Researcher: The target is a DUF2750 domain-containing protein from Bacillota: MNQQEFDSVLKQPSAIRYEYFIKKVADYEEVWGLFDAGWATADDGQGNLCIPFFPREEFAKHCAVAEWSRYKPKSIDLYSFIETWLAGMKKDNLKASIFPTNTNTAIVEIDILVTDLHTELEKYE

The starting antibody Fv, numbered sequentially along each chain, is: VH: QVQLVQSGAEVKKPGASVKVSCKASGYTSNLAIMVWVRQAPGQGLEWMGDLDLEDGELFYSENFKGRVTMTRDTSTSTVYMELSSLRSEDTAVYYCARGNIFSGAIAHWGQGTLVTVSS VL: DIQMTQSPSSLSASVGDRVTITCQASQDALNHLSWYQQKPGKAPKLLIYYINRLQDGVPSRFSGSGSGQDYTLTISSLQPEDFATYYCLQAANNQLTFGQGTKLEIK

Predicted starting complex, target first:
């Protein structure tokens, strides 16, 4: 991905970055998180715990700063993400933080994320 | 319910190696880590390493680097921990355990395997 | 590497007492903090995960709190079966660390 696309996407509102995430992970069939023998987790200030996910490695690396500087990008197969990861997160009462930047993120209910991913994947049939 | 059954107690001489097995049953997902923890007599818990069941990634404690090897046999749902160049201070109970990939919390523990190292 | 300093090393208390045990991390555990109970001759038992979430089947007299580098396990009304050694664990990085343990003696 070139620097122009990278910079342009990062400037978008969280709702637009969410749509970008859905399209890119469906296209590339992989999801990126931040990992160091465990997956990064954030508190949203409302008592909810969430795990950040990114559409591309470069975006995950961009967020590996400050308290997250120990983390490295790690990919997750999209079908494992949908079939096992999201089910496990729902069981553990975790939310998804989709495509966070240093300023904001989309905090998404698991069932909504599953639906949106399945809907996008139907386009590749 | 997850069940972890470890191989039986072993007595070894200094300089030998030991390989402890841990057979898992009763779970439906590889979305977990397998953890090895030891406890010397009268001492606290000491983490030895993790094996990610989804992708096979390994992490070893710096305190054991070079002496610990963890492997798995997916066909038998068994994980192994091998400790080489045994010393008397390696006398301990060795636990396998299953940790949550999200929290890192370790909810399921094997019964422990006593390894005694004596001359 | 994140060091976990647990205190006190041992503690005596009576049935019905409120007991607190603390862990101090050398770096933020980033929510990856759990507490374990171990009785002699037994494997450890998970009590608390994600700092303050109670594991299924654990009595509600156990609770966890803290953030950043400072964490506390509380037993609100000590029972005879709570005689055990307690450990914290940080899992925030690729070098997991237990606290050294707190032995809780009844009476």
């Amino acid at each position: 991905m070139n620097q122009q696309e990278f910079d342009s996407v990062l400037k978008q509102p969280s709702a637009i970055r969410y749509e970008y995430f859905i399209k890119k992970v469906a296209d590339y069939e992989e999801v990126w998180g931040l990992f160091d023998a465990g997956w990064a987790t954030a508190d949203d200030g409302q008592g909810n715990l969430c795990i950040p996910f990114f559409p591309r490695e470069e975006f995950a690396k961009h967020c590996a700063v400050a308290e997250w500087s120990r983390y490295k990008p790690k990919s997750i197969d999209l079908y494992s993400f949908i079939e096992t990861w999201l089910a496990g997160m729902k069981k553990d009462n975790l939310k998804a933080s989709i495509f966070p930047t240093n300023t904001n993120t989309a905090i998404v209910e698991i069932d909504i994320l599953v639906t949106d991913l399945h809907t996008e994947l139907e386009k590749y049939e | 319910q997850v069940q972890l059954v470890q191989s039986g107690a072993e007595v070894k001489k200094p300089g030998a190696s030991v390989k402890v097995s841990c057979k898992a049953s009763g779970y439906t997902s590889n979305l977990a880590i397998m953890v090895w923890v030891r406890q010397a007599p009268g001492q606290g818990l000491e983490w030895m390493g993790d094996l990610d069941l989804e992708d096979g990634e390994l992490f070893y404690s710096e305190n054991f680097k070079g002496r610990v090897t963890m492997t798995r046999d997916t066909s038998t749902s068994t994980v192994y921990m091998e400790l080489s160049s045994l010393r008397s201070e390696d006398t301990a109970v060795y636990y396998c355990a299953r940790g949550n990939i999200f929290s890192g919390a370790i909810a399921h523990w094997g019964q422990g395997t006593l390894v005694t190292v004596s001359s | 590497d994140i060091q976990m300093t647990q205190s006190p090393s041992s503690l005596s208390a009576s049935v019905g007492d409120r007991v607190t045990i603390t862990c101090q991390a050398s770096q933020d555990a980033l929510n990856h903090l759990s507490w374990y109970q171990q009785k002699p001759g037994k494997a450890p038992k998970l009590l608390i995960y994600y700092i303050n979430r109670l594991q299924d089947g654990v009595p509600s007299r156990f609770s966890g709190s803290g953030s950043g580098q400072d964490y506390t396990l509380t037993i609100s009304s000590l029972q005879p079966e709570d005689f055990a050694t307690y450990y914290c664990l940080q899992a925030a990085n690729n070098q997991l660390t237990f606290g050294q343990g707190t032995k809780l003696e009844i009476k």

Modeller: All structures here are computed, and every binding outcome is judged from those predicted interfaces rather than measured.

Researcher: What does light-chain Tyr50Met do?

Modeller: It scores far below the starting design. Tyr50, in CDR-L2, rests against target Thr41, Leu49 and Leu94. Methionine yields no reliable pose, so perhaps a flexible chain cannot replace the broad ring.

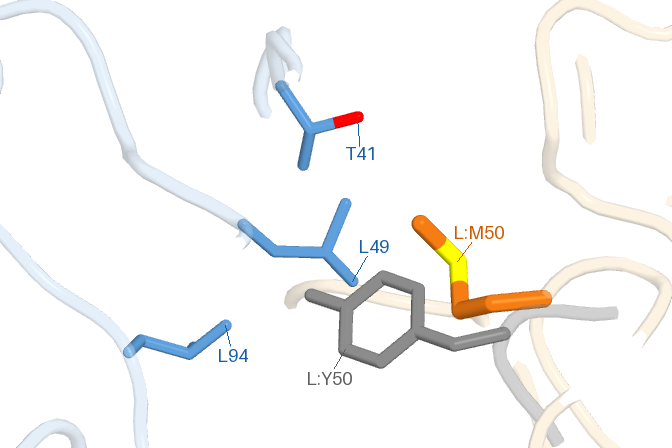
Light-chain Tyr50Met near target Thr41, Leu49 and Leu94, with the old side chain gray, the new one orange and target residues blue. Dashes in these pictures mark polar contacts in a single prediction; only those that persist from model to model count as bonds in the text.

Researcher: And light-chain Arg53Tyr?

Modeller: Predicted affinity decreases sharply. Arg53 lies against target Leu49 and hydrogen-bonds to the backbone of target Asp92 and Asn93. Tyrosine leaves the placement uncertain, possibly because it lacks arginine's reach and multiple donors.

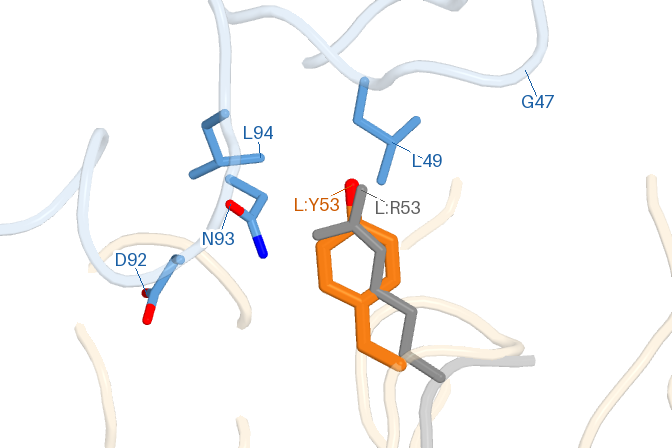
Light-chain Arg53Tyr near target Leu49, Asp92 and Asn93.

Researcher: What about light-chain Tyr50Arg?

Modeller: This is far less likely to bind, by the model, and again no dependable pose emerges. Both a greasy and a charged replacement fall short, suggesting that the target's leucines favor the ring. The starting design remains the running best.

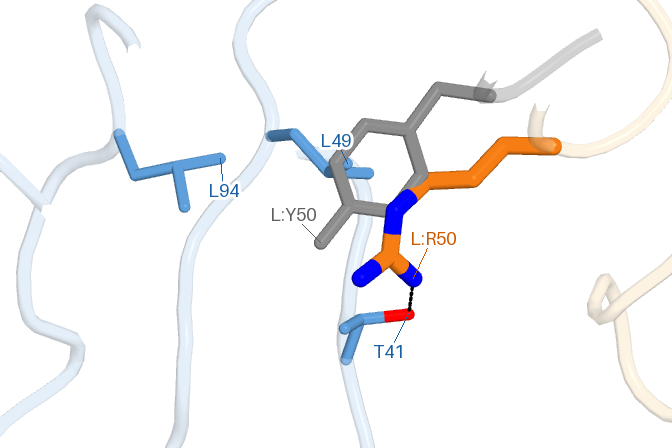
Light-chain Tyr50Arg near target Thr41, Leu49 and Leu94.

Researcher: How does light-chain Leu30Asp fare?

Modeller: Predicted affinity increases greatly, making this the running best. In CDR-L1, Leu30 touches target Glu67 and Tyr71. Aspartate still leans on Tyr71 but also hydrogen-bonds to it, while its backbone bonds to target Thr41. Heavy-chain Phe102 gains a backbone bond to target Trp39, so the benefit may include a wider resettling.

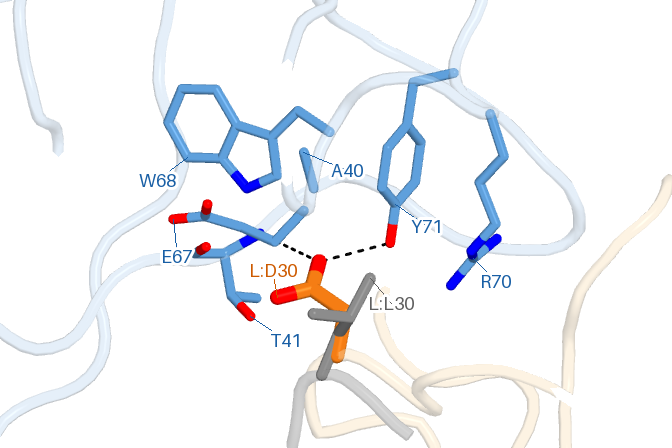
Light-chain Leu30Asp near target Thr41, Glu67 and Tyr71.

Researcher: What happens with light-chain Asn31Tyr?

Modeller: It scores above the running best and is carried forward. Asparagine hydrogen-bonds to target Thr41, whereas tyrosine spreads over target Thr41, Ala42 and Leu49. Covering that partly nonpolar patch seems worth more than the bond. Light-chain Asp30 also trades its backbone bond to Thr41 for a bond to target Trp68.

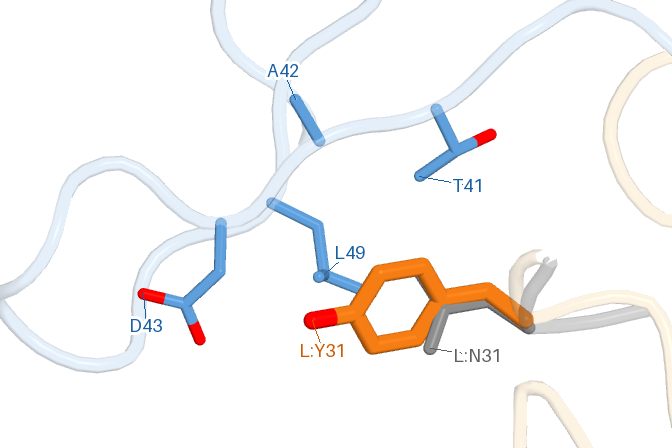
Light-chain Asn31Tyr near target Thr41, Ala42 and Leu49.

Researcher: And heavy-chain Gly104Asn + light-chain Ala91Pro?

Modeller: The pair is more likely to bind, by the model, and becomes the running best. In CDR-H3, Gly104 only grazes target Ala37, while asparagine hydrogen-bonds to its backbone. In CDR-L3, Ala91 already touches Ala37; proline also meets target Gly38 and makes a backbone bond to target Arg70. Those small residues plausibly allow a close approach, but neither mutation can take the credit alone.

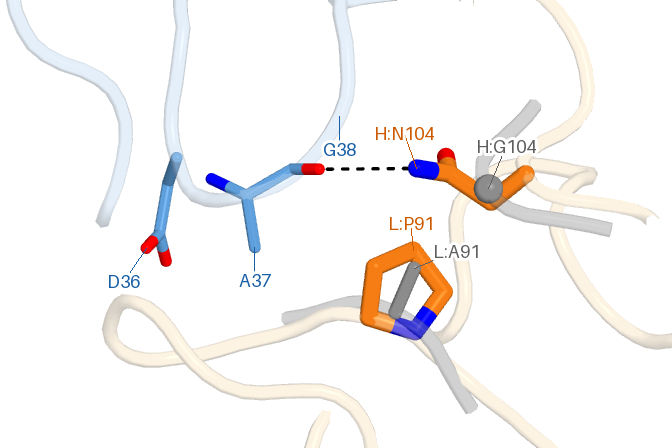
Light-chain Ala91Pro and heavy-chain Gly104Asn near target Asp36, Ala37 and Gly38.

Researcher: What comes of heavy-chain Ile101Leu + light-chain Tyr31Arg?

Modeller: Predicted affinity decreases, so neither is kept. Leucine preserves isoleucine's contact with target Trp85. Arginine retains target Thr41 and Ala42 but exchanges Leu49 for Asp43, and light-chain Asp30 loses several contacts despite gaining a salt bridge to target Arg70. Losing the ring is the likelier cause, though it is not isolated.

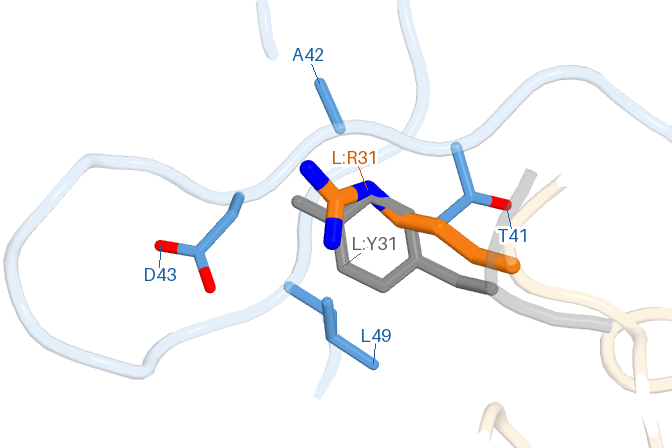
Light-chain Tyr31Arg near target Thr41, Ala42, Asp43 and Leu49.

Researcher: How about heavy-chain Glu57Gln + Ile101Val?

Modeller: They score level with the running best, which stays. In CDR-H2, glutamine turns the salt bridge with target Lys74 into a hydrogen bond. The shorter valine leaves target Trp85 and just brushes target Trp39. Neither original contact appears essential.

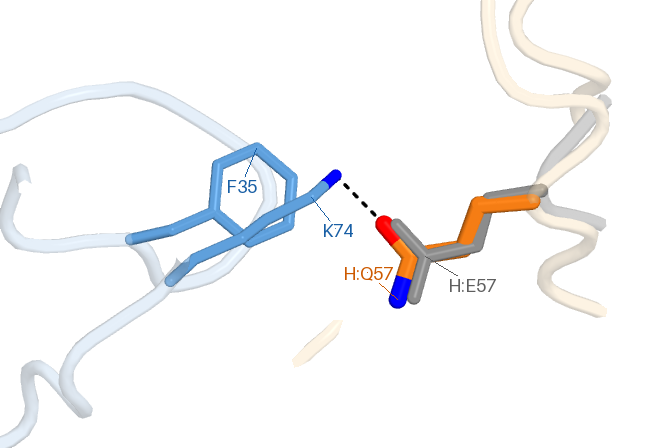
Heavy-chain Glu57Gln near target Phe35 and Lys74.

Researcher: What does heavy-chain Phe102Leu do?

Modeller: It scores below the running best and is dropped. Phe102, in CDR-H3, nestles among target Ile51, Trp85, Gly88, Met89 and Leu94. Leucine misses Gly88 while keeping the others, and some hydrogen bonds elsewhere disappear. The larger ring probably fills this hydrophobic site more completely.

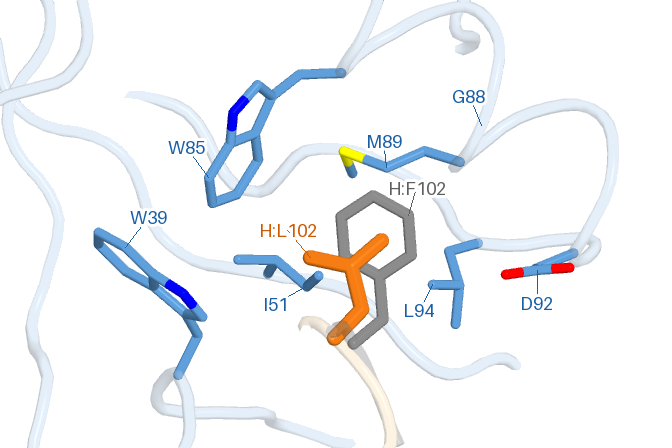
Heavy-chain Phe102Leu near target Ile51, Trp85, Gly88, Met89 and Leu94.

Researcher: And light-chain Tyr31Asn + Pro91Ala?

Modeller: Predicted affinity decreases steeply, and both are discarded. Asparagine bonds to target Thr41 and touches Leu49 but gives up Ala42. Alanine holds no lasting contact where proline meets target Ala37, Gly38 and Arg70. This suggests that the tyrosine and proline help seat the light chain, though their shares are unclear.

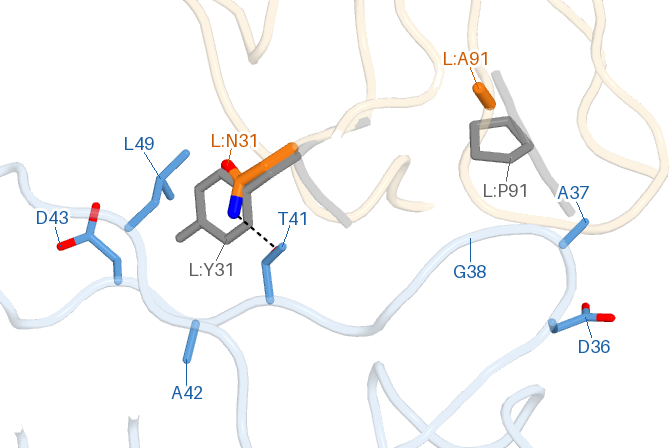
Light-chain Tyr31Asn and Pro91Ala near target Ala37, Gly38, Thr41, Ala42 and Leu49.

Researcher: What about heavy-chain Ile101Thr?

Modeller: Predicted affinity is essentially unchanged, and isoleucine stays. Threonine, also branched but more polar, sits against target Trp85 as isoleucine does. This position apparently need not be strongly hydrophobic.

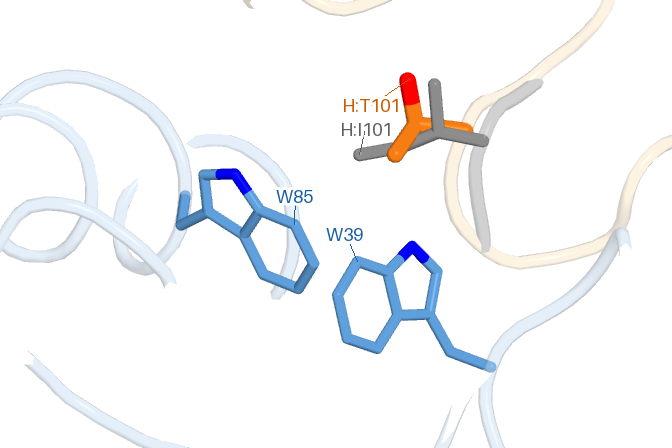
Heavy-chain Ile101Thr near target Trp39 and Trp85.

Researcher: How do light-chain Asp30Asn + Tyr31Asn fare?

Modeller: The design is less likely to bind, by the model, so the running best holds. Asn30 still bonds to target Thr41 and Tyr71 but loses aspartate's bond to Trp68. Asn31 swaps the ring's packing for a bond to Thr41. That tyrosine's removal could explain the decline, so the role of aspartate's charge is unresolved.

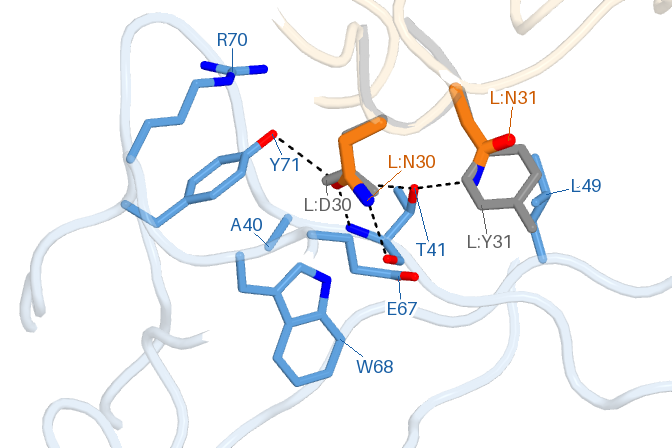
Light-chain Asp30Asn and Tyr31Asn near target Thr41, Leu49, Trp68 and Tyr71.

Researcher: And heavy-chain Asn104Pro + light-chain Asp30Leu?

Modeller: They score about even with the running best and are not adopted. Proline loses the bond to target Ala37 and only skims Ala37 and Gly38. Leucine gives up aspartate's hydrogen bonds and lies against target Glu67 and Tyr71. Given aspartate's earlier large gain, the contacts do not explain this tie; its advantage may depend on the surrounding residues.

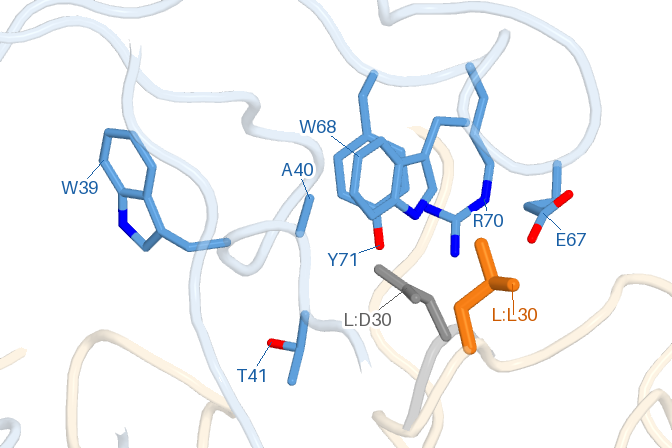
Light-chain Asp30Leu near target Thr41, Glu67, Trp68 and Tyr71.

Researcher: What happens with heavy-chain Glu57Asp?

Modeller: Predicted affinity holds steady, and glutamate remains. The shorter acid still forms the salt bridge to target Lys74, although heavy-chain Glu54 loses its bond to target Trp85.

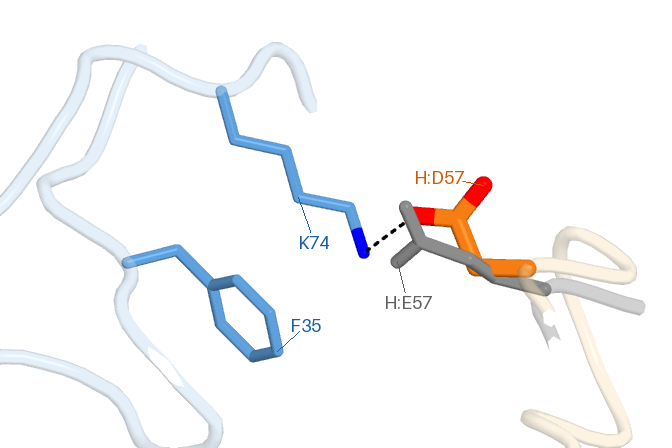
Heavy-chain Glu57Asp near target Phe35 and Lys74.

Researcher: How about heavy-chain Glu54Tyr + light-chain Tyr31Asn?

Modeller: The pair scores below the running best and is set aside. Glu54 hydrogen-bonds to Ser80, Thr84 and Trp85 in the target's helical region; tyrosine instead touches Ser80 and bonds to the backbone of target Asp77. Asn31 again replaces packing with a bond to target Thr41, so the decline cannot be pinned on heavy-chain position 54.

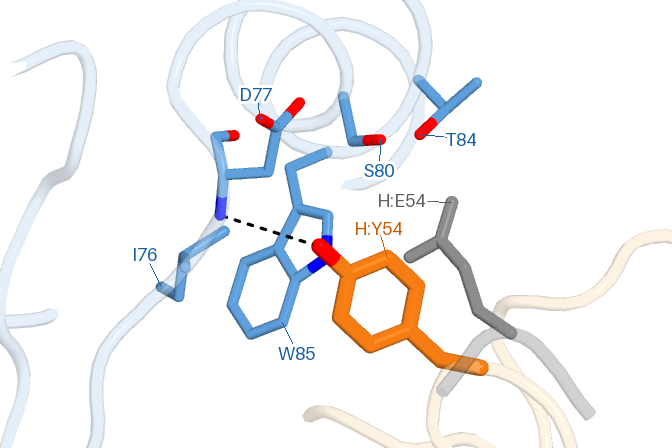
Heavy-chain Glu54Tyr near target Asp77, Ser80, Thr84 and Trp85.

Researcher: What does heavy-chain Phe59Tyr do?

Modeller: It is about as likely to bind, by the model, and phenylalanine stays. Either ring rests on target Phe35, and the added hydroxyl finds no partner on the target.

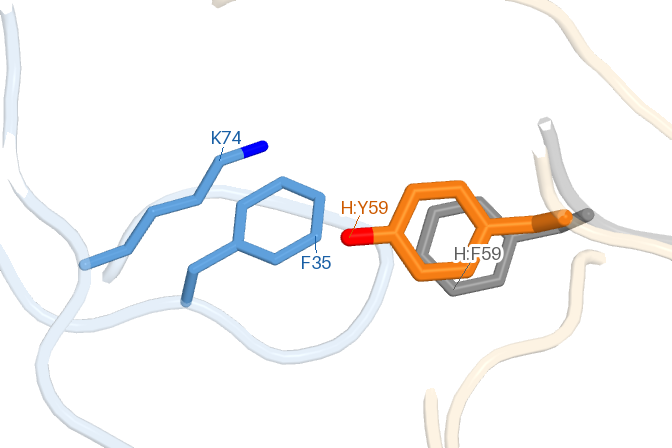
Heavy-chain Phe59Tyr near target Phe35 and Lys74.

Researcher: And heavy-chain Glu57Leu?

Modeller: It scores on a par with the running best and is not kept. Leucine gives up the salt bridge to target Lys74 and leans on target Phe35. That bridge looks dispensable, perhaps because heavy-chain Asp55 also pairs with Lys74.

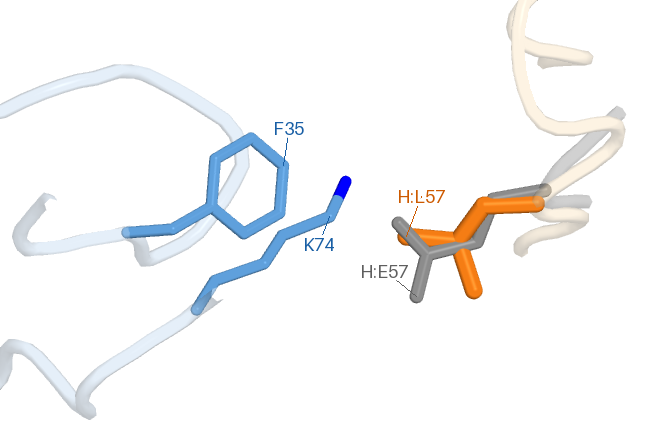
Heavy-chain Glu57Leu near target Phe35 and Lys74.

Researcher: Which design is best overall?

Modeller: The one carrying light-chain Leu30Asp + Asn31Tyr + Ala91Pro and heavy-chain Gly104Asn. It scores far above the start, with a confidently predicted interface. Its sequence is: VH: QVQLVQSGAEVKKPGASVKVSCKASGYTSNLAIMVWVRQAPGQGLEWMGDLDLEDGELFYSENFKGRVTMTRDTSTSTVYMELSSLRSEDTAVYYCARGNIFSNAIAHWGQGTLVTVSS VL: DIQMTQSPSSLSASVGDRVTITCQASQDADYHLSWYQQKPGKAPKLLIYYINRLQDGVPSRFSGSGSGQDYTLTISSLQPEDFATYYCLQPANNQLTFGQGTKLEIK

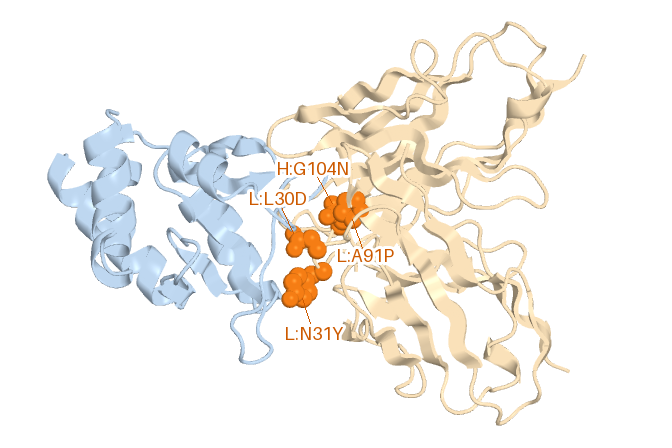
The whole final complex, with the target pale blue, the binder pale orange and side chains that differ from the start as orange spheres.

Researcher: What does this target want from a binder?

Modeller: The predictions favor aromatic rings on its nonpolar patches: heavy-chain Phe102 among target Ile51, Trp85, Met89 and Leu94, light-chain Tyr50 on target Leu49 and Leu94, and light-chain Tyr31 over target Thr41, Ala42 and Leu49. They also favor light-chain Arg53 reaching the backbone of target Asp92, and light-chain Pro91 together with heavy-chain Asn104 against the target loop at Ala37. Light-chain Asp30 suits the polar groups of target Thr41, Trp68 and Tyr71, although leucine ties with it when heavy-chain Pro104 is present.

Heavy-chain positions 57, 59 and 101 look tolerant of the substitutions tried. By the model, the changes to avoid are nonaromatic replacements at heavy-chain 102 or light-chain 31 and 50, tyrosine at light-chain 53, and giving up light-chain Tyr31 and Pro91 together.